Researcher: The target is an HNH endonuclease from Xenorhabdus.

Target sequence: MTVTIWNWQNEEGTSELECPCGSWKEHWKRFSEEDWPQQCAVYECNSPPEVGAHIINDDGDRIIVPMCNSCNGRGAGDFRFSLKDMRNPVSSEASDLCGQD

Starting minibinder: SRLRREIAQIEQQLHEAHQEQRRLWDQLIAIEKGGGISAADQARIARLKAQLRRINDRIESLFIRLDERKAELAA

The two are predicted to dock like this:
């Protein structure tokens, strides 16, 4: 999956979603090829990530990224943000695979 | 080269645009923490949101131009 890094927003209506992996952080760790990072995925944010946040872009791509609670709580409405570089974007839709282990 | 200079200029403009985006966002959050319900607060929120839309459009344009210049350099 190849995605652009601009014009992302938090995906509304996802707060009640649960991943069979136990959390969206665990989902991200399972499907990325990276360790949990020391910095939030939002461009130029230096806070440590606390959650696997659901985000969506204008093309309808739905992914999970490591995000601090401050950025994750600010995504409603008109706020859009850029991401740091991503090597392995993690689809939120891969959660069906979490339950198979 | 000219392409390398253009890339560096775009990257600096992206940095500055993201600093401005963060500044506007922080102002919006400060109004929310202060209650944010007066007519003056709502008018200020609307202006900040319009500014955020403008900066987001500029950021998108800068990234697209950056990708184009990087592709030209790689060719």
């Amino acid at each position: 999956m190849t995605v652009t890094i601009w014009n992302w927003q938090n995906e509304e209506g996802t707060s009640e979603l649960e991943c069979p992996c136990g959390s969206w952080k665990e989902h991200w760790k399972r499907f990325s090829e990276e360790d949990w990072p020391q910095q939030c995925a939002v461009y130029e944010c230096n806070s440590p990530p606390e959650v696997g946040a659901h985000i969506i872009n204008d093309d309808g791509d739905r992914i999970i990224v490591p995000m601090c609670n401050s950025c994750n709580g600010r995504g409603a409405g008109d706020f859009r943000f850029s991401l740091k570089d991503m090597r392995n974007p993690v689809s939120s839709e891969a959660s069906d695979l979490c339950g198979q282990d | 080269s000219r392409l390398r200079r253009e890339i560096a200029q775009i990257e600096q403009q992206l940095h500055e645009a993201h600093q401005e985006q963060r500044r506007l966002w922080d102002q919006l959050i400060a109004i929310e923490k202060g209650g944010g319900i007066s007519a003056a607060d709502q008018a200020r929120i609307a202006r900040l949101k319009a500014q955020l839309r403008r900066i987001n459009d500029r950021i998108e344009s800068l990234f697209i131009r950056l990708d184009e210049r990087k592709a030209e350099l790689a060719a």

All structures and outcomes here are computed predictions, untested by experiment.

The first round is Q21R. The binder's Q21 hydrogen-bonds to the backbone of target R80. What does arginine do there?

Modeller: Predicted affinity is far lower, and the binder can no longer be placed reliably. Arginine is probably too long to reproduce the glutamine's hydrogen bond.

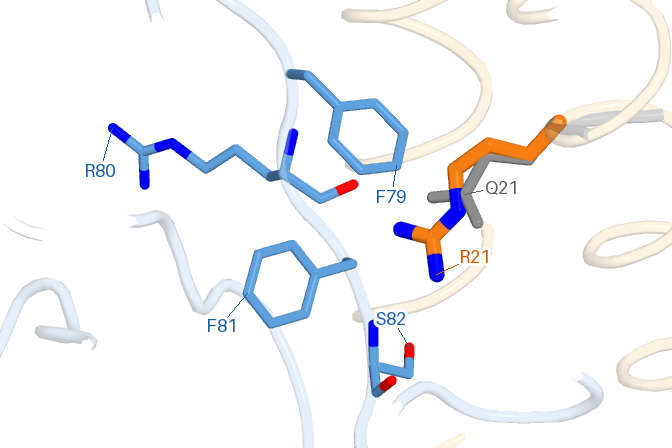
Q21R overlaid on the earlier pose, with the old side chain gray, the new one orange, and target F79, R80, F81 and S82 blue. Only one of the repeated predictions is pictured each time, with dashes for its possible hydrogen bonds; only those that persist from model to model count as bonds in the text.

Researcher: On the binder's second helix, F63 rests against target I5, W6, Y43 and S82. What about F63D?

Modeller: It gives much lower predicted affinity, with no dependable binding geometry. A small, charged aspartate likely cannot replace a ring covering this largely hydrophobic patch.

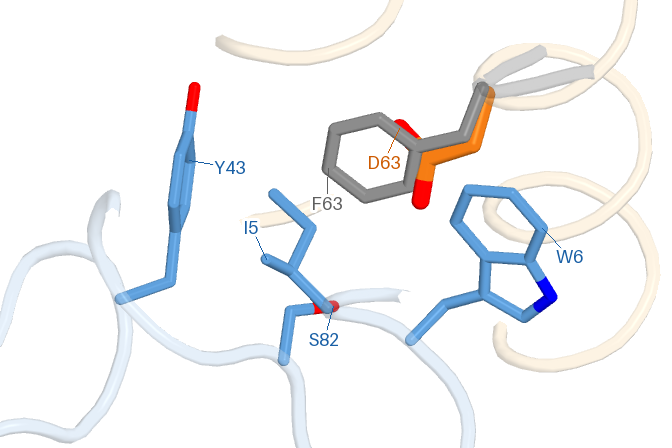
F63D overlaid on the earlier pose, with target I5, W6, Y43 and S82.

Researcher: E32K changes a first-helix residue that has no stable contact with the target.

Modeller: Predicted affinity is higher. K32 forms a salt bridge with target D78, so the charge reversal appears to suit this acidic spot. E32K is carried forward in the best design so far.

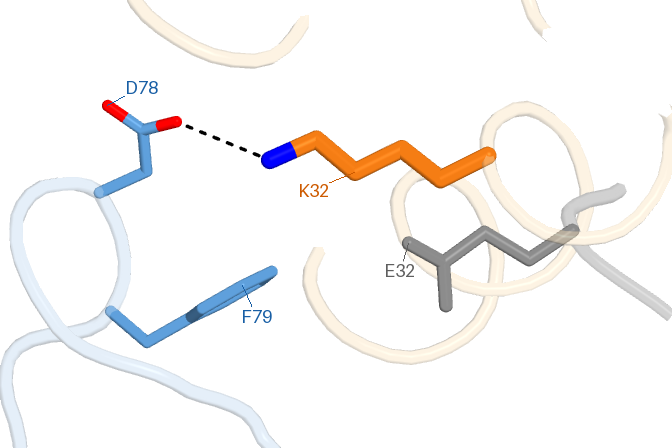
E32K with target D78 and F79.

Researcher: The binder's E60, on the second helix, lies against target W6 and hydrogen-bonds to N7. How does E60V compare?

Modeller: Predicted affinity is essentially unchanged, and E60 stays. Valine keeps the W6 contact without the hydrogen bond. Other contacts may compensate: binder N56 bonds to target N7, binder R22 bonds to the backbone of target Y43, and binder L28 meets target D78.

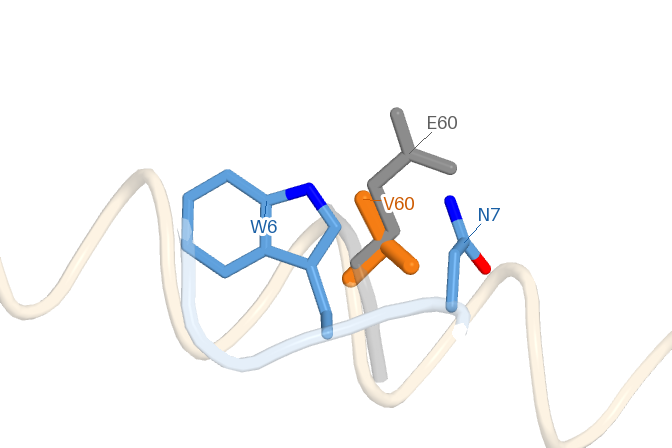
E60V beside target W6 and N7.

Researcher: Q21E swaps the amide that bonds to target R80's backbone for an acid of similar size.

Modeller: Predicted affinity drops sharply, and no convincing pose emerges. Charged glutamate cannot donate a hydrogen bond, which may be what that backbone needs.

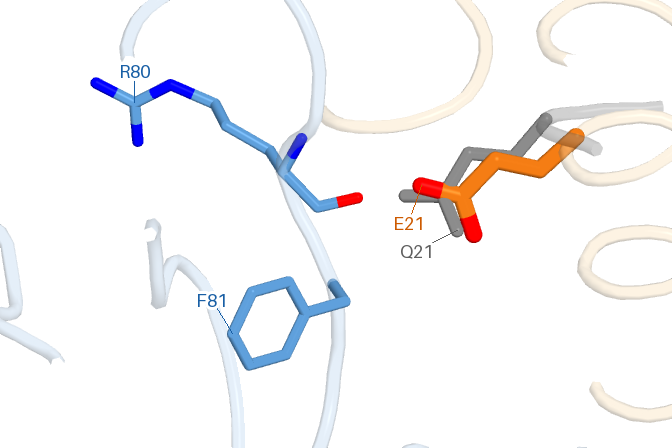
Q21E with target R80 and F81.

Researcher: And Q21L, putting a nonpolar side chain at that same backbone contact?

Modeller: Again, predicted affinity is far lower. The binder adopts a different pose, with L21 against target W6. This suggests that the glutamine's hydrogen bond helps position the binder.

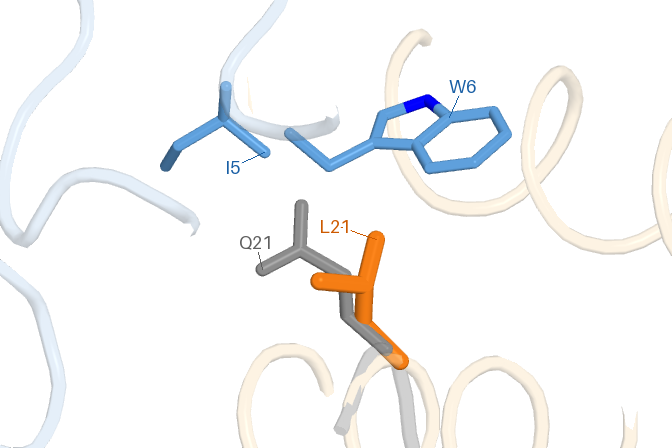
Q21L with target I5 and W6, the old binder overlaid on the new pose.

Researcher: D26, on the binder's first helix, forms a salt bridge with target R74. What follows from D26E?

Modeller: Much lower predicted affinity. E26 finds no lasting partner, and binder I29 loses its contact with R74. The charge is the same, so the extra length probably misplaces the carboxylate.

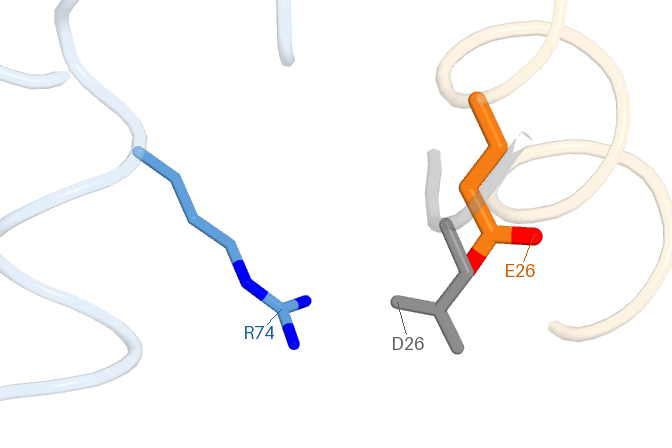
D26E beside target R74.

Researcher: E60L puts leucine where the glutamate meets target W6 and N7.

Modeller: Predicted affinity falls a long way, and the binder's placement becomes uncertain. Since valine is tolerated, losing the charge is unlikely to explain it. Leucine's branch, farther from the backbone, may fit poorly.

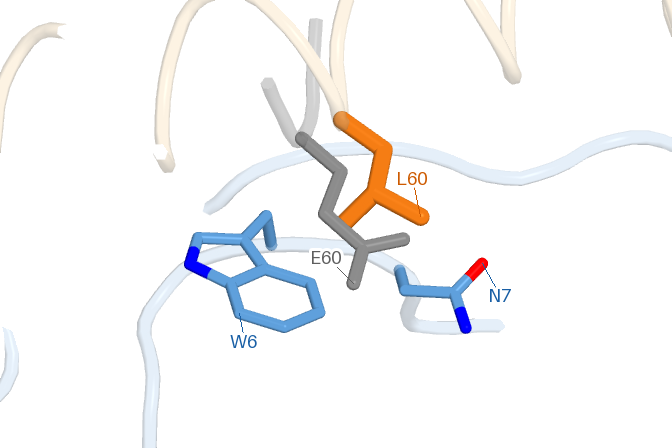
E60L with target W6 and N7.

Researcher: Farther along the second helix, D67 only grazes target W6. How does D67L fare?

Modeller: Its predicted affinity is lower. L67 does settle against W6, and binder N56 gains contact with target R80, so the contacts don't explain the loss.

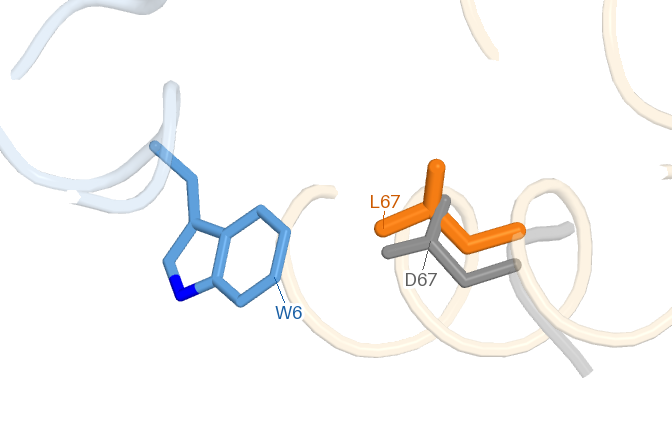
D67L beside target W6.

Researcher: Q21M puts a flexible, unbranched side chain in place of the glutamine bonded to target R80's backbone.

Modeller: That leaves predicted affinity far lower, without a well-defined complex. Like the other replacements here, methionine lacks the amide, which seems to supply the needed reach and hydrogen bonding together.

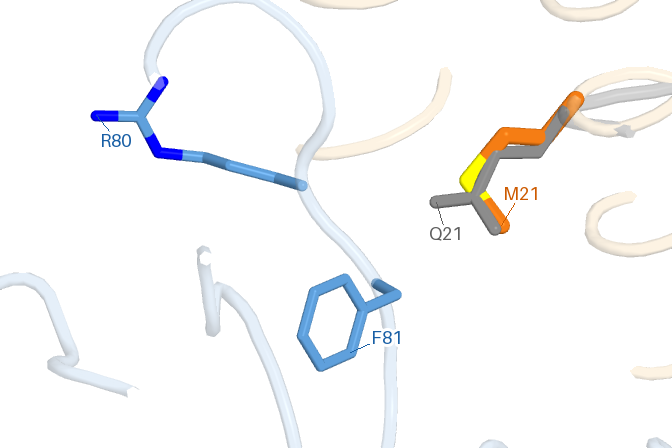
Q21M overlaid on the earlier pose, with target R80 and F81.

Researcher: In the best design so far, L28 on the first helix leans on target F79. What does L28R do?

Modeller: It lowers predicted affinity. R28 makes no persistent contact, and binder I29 parts from target R74. A charged tip is probably a poorer neighbour for the ring than leucine is.

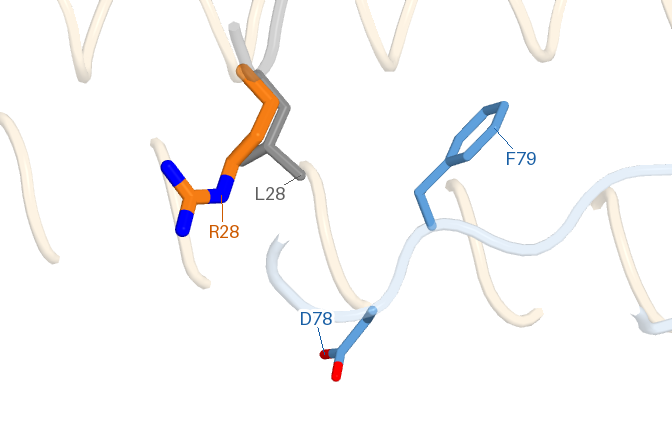
L28R with target D78 and F79.

Researcher: W25, on the same helix, lies against target R74 and F79. What about W25E?

Modeller: Predicted affinity rises, and W25E joins E32K. E25 still touches F79 and forms a salt bridge with R74. Binder N56 gains contact with target R80, while binder I29 loses R74. An acid plausibly complements this arginine-bearing surface better than tryptophan.

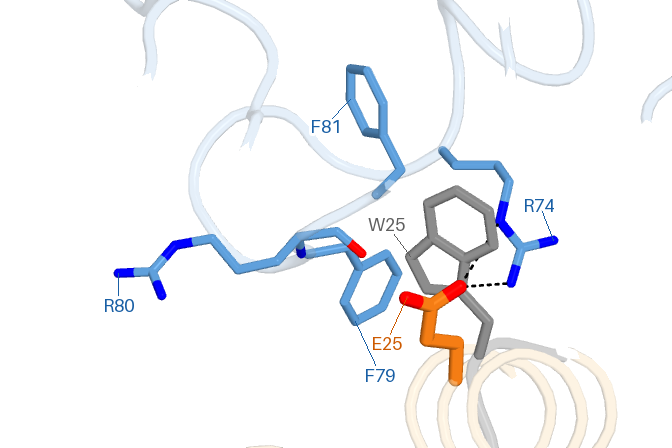
W25E with target R74, F79, R80 and F81.

Researcher: E60F brings an aromatic ring to the position touching target W6 and N7.

Modeller: Predicted affinity is much lower than for the best design so far. F60 touches W6 but cannot bond to N7, and binder N56 loses target R80, although binder H18 and L28 gain target E44 and D78, respectively. As with leucine, bulk may be the trouble.

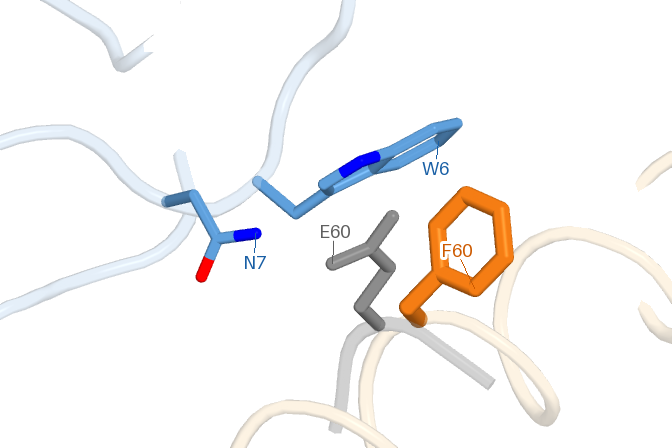
E60F beside target W6 and N7.

Researcher: E25D shortens the acid that pairs with target R74 and touches F79.

Modeller: Predicted affinity goes down. D25 keeps both contacts, and binder H18 and L28 again pick up target E44 and D78. However, binder L28 and I29 both leave F79, so the shorter acid may hold its salt bridge at the expense of nearby packing.

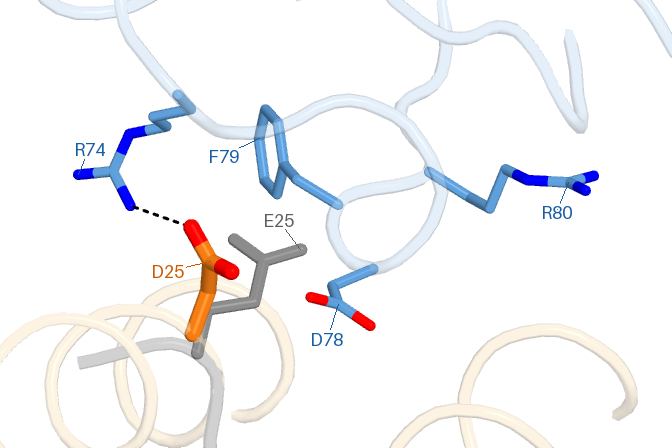
E25D with target R74, D78, F79 and R80.

Researcher: And E25R, reversing the charge beside target R74 and F79?

Modeller: The result is lower predicted affinity. R25 retains only F79, and binder D26 also loses its salt bridge with R74. Binder R22 turns from R74 to pair with target E44, apparently too little to offset a positive charge at position 25.

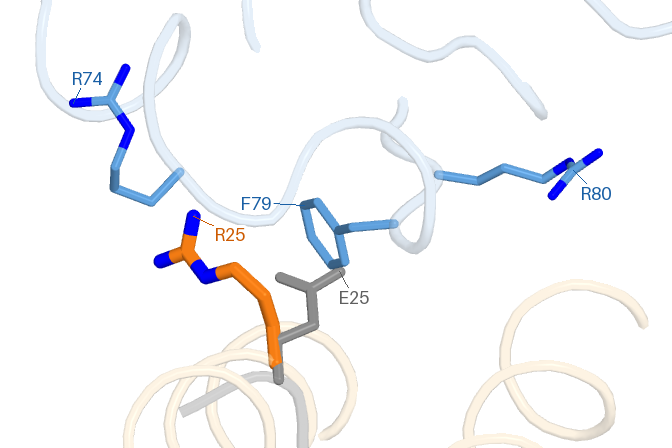
E25R with target R74, F79 and R80.

Researcher: This round repeats D67L, now with W25E present. The aspartate still only brushes target W6.

Modeller: Predicted affinity is lower here too. L67 rests on W6 and binder L28 gains target D78, which again leaves the decline unexplained.

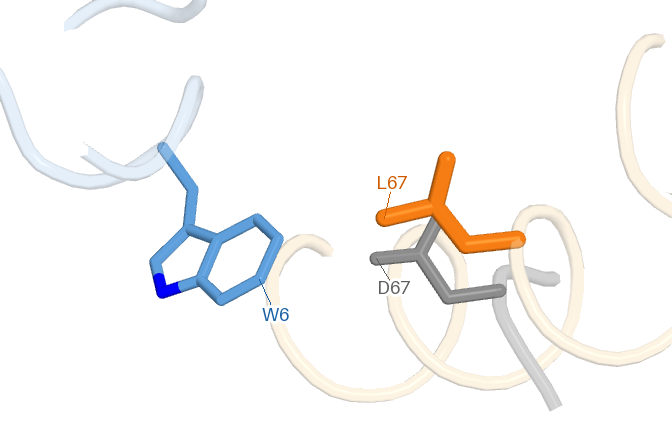
D67L with target W6.

Researcher: E25Y puts a ring back in place of the glutamate contacting target R74 and F79.

Modeller: It comes out lower in predicted affinity. Y25 lies against target R74, D78 and F79, but the salt bridges to R74 from binder positions 25 and 26 are gone. Aromatic packing seems to be worth less here than glutamate's charge and reach.

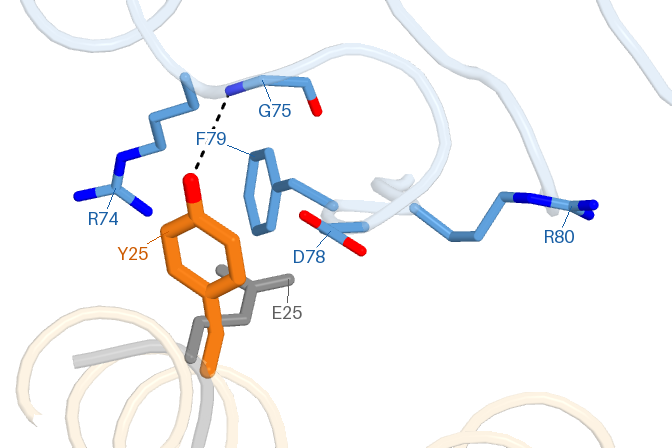
E25Y with target R74, G75, D78, F79 and R80.

Researcher: H15, on the first helix, both touches and hydrogen-bonds to target E44. What happens with H15W?

Modeller: Predicted affinity decreases. W15 touches E44 without the hydrogen bond, a possible cause. Binder L14 gains target Y43, and binder H18 and R22 engage E44. Farther along, though, binder E25 loses its salt bridge with target R74, and binder L28 and I29 lose target F79.

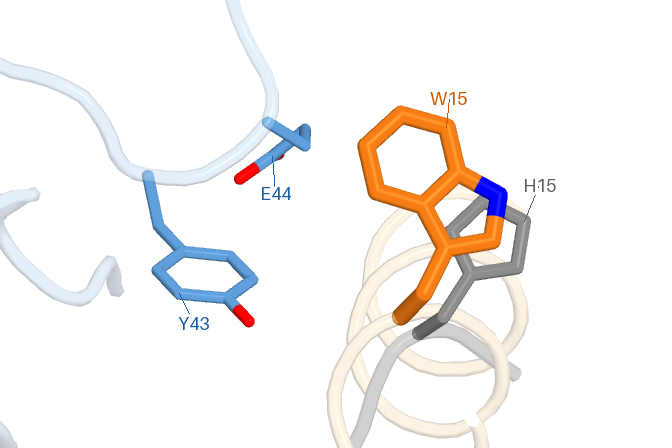
H15W beside target Y43 and E44.

Researcher: N56, on the second helix, sits against target R80. What about N56E?

Modeller: Predicted affinity is higher, and the edit is kept. E56 holds that contact and adds a salt bridge with R80, which probably outweighs the like charge of nearby target D58. Binder L14 gains target Y43, while binder R22 meets target F79 and bonds to R80's backbone. Binder E25 gives up its salt bridge with target R74, and binder L28 and I29 leave F79.

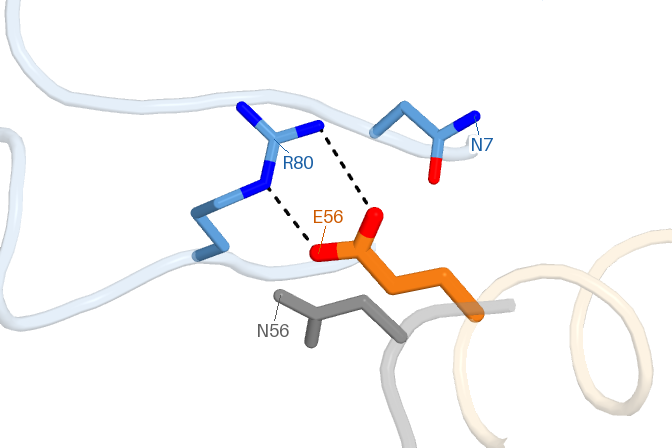
N56E with target N7 and R80.

Researcher: Which design is best overall?

Modeller: E32K+W25E+N56E, with a confidently modelled interface and far higher predicted affinity than the start.

Final sequence: SRLRREIAQIEQQLHEAHQEQRRLEDQLIAIKKGGGISAADQARIARLKAQLRRIEDRIESLFIRLDERKAELAA

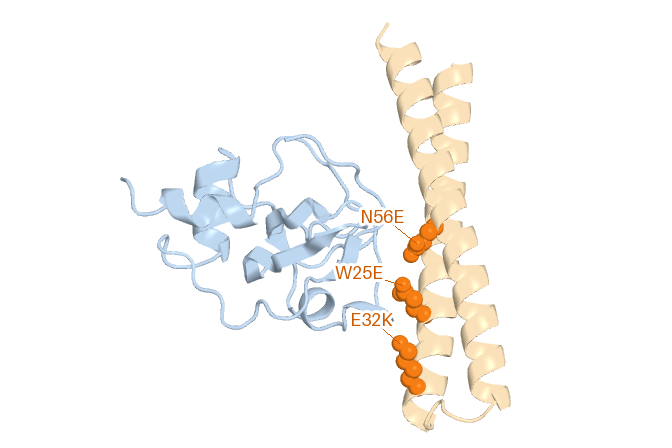
The final complex, with the target pale blue, the binder pale orange and the side chains changed by E32K+W25E+N56E as orange spheres.

Researcher: What does this target want from a binder?

Modeller: The predictions favor complementary charges along the target's stretch from R74 to R80: lysine at binder position 32 for D78, glutamate at 56 for R80, and glutamate at 25. In the final model, E25 touches target D78 and F79 and bonds to R80's backbone, so its value may go beyond pairing with R74.

They also favor keeping the binder's Q21 amide for that backbone, its F63 ring for target I5, W6, Y43 and S82, and its H15 for target E44. Binder H18, against target Y43 and S82, and binder I64, against target W6, persist in the interface, though no edit tests them.

On the binder, they disfavor leucine or phenylalanine at 60, where glutamate or valine fits, as well as arginine at 28, leucine at 67, and a ring or positive charge at 25. Even lengthening D26 or shortening E25 lowers predicted affinity, so matching charge appears to help most when the side chain's reach also fits.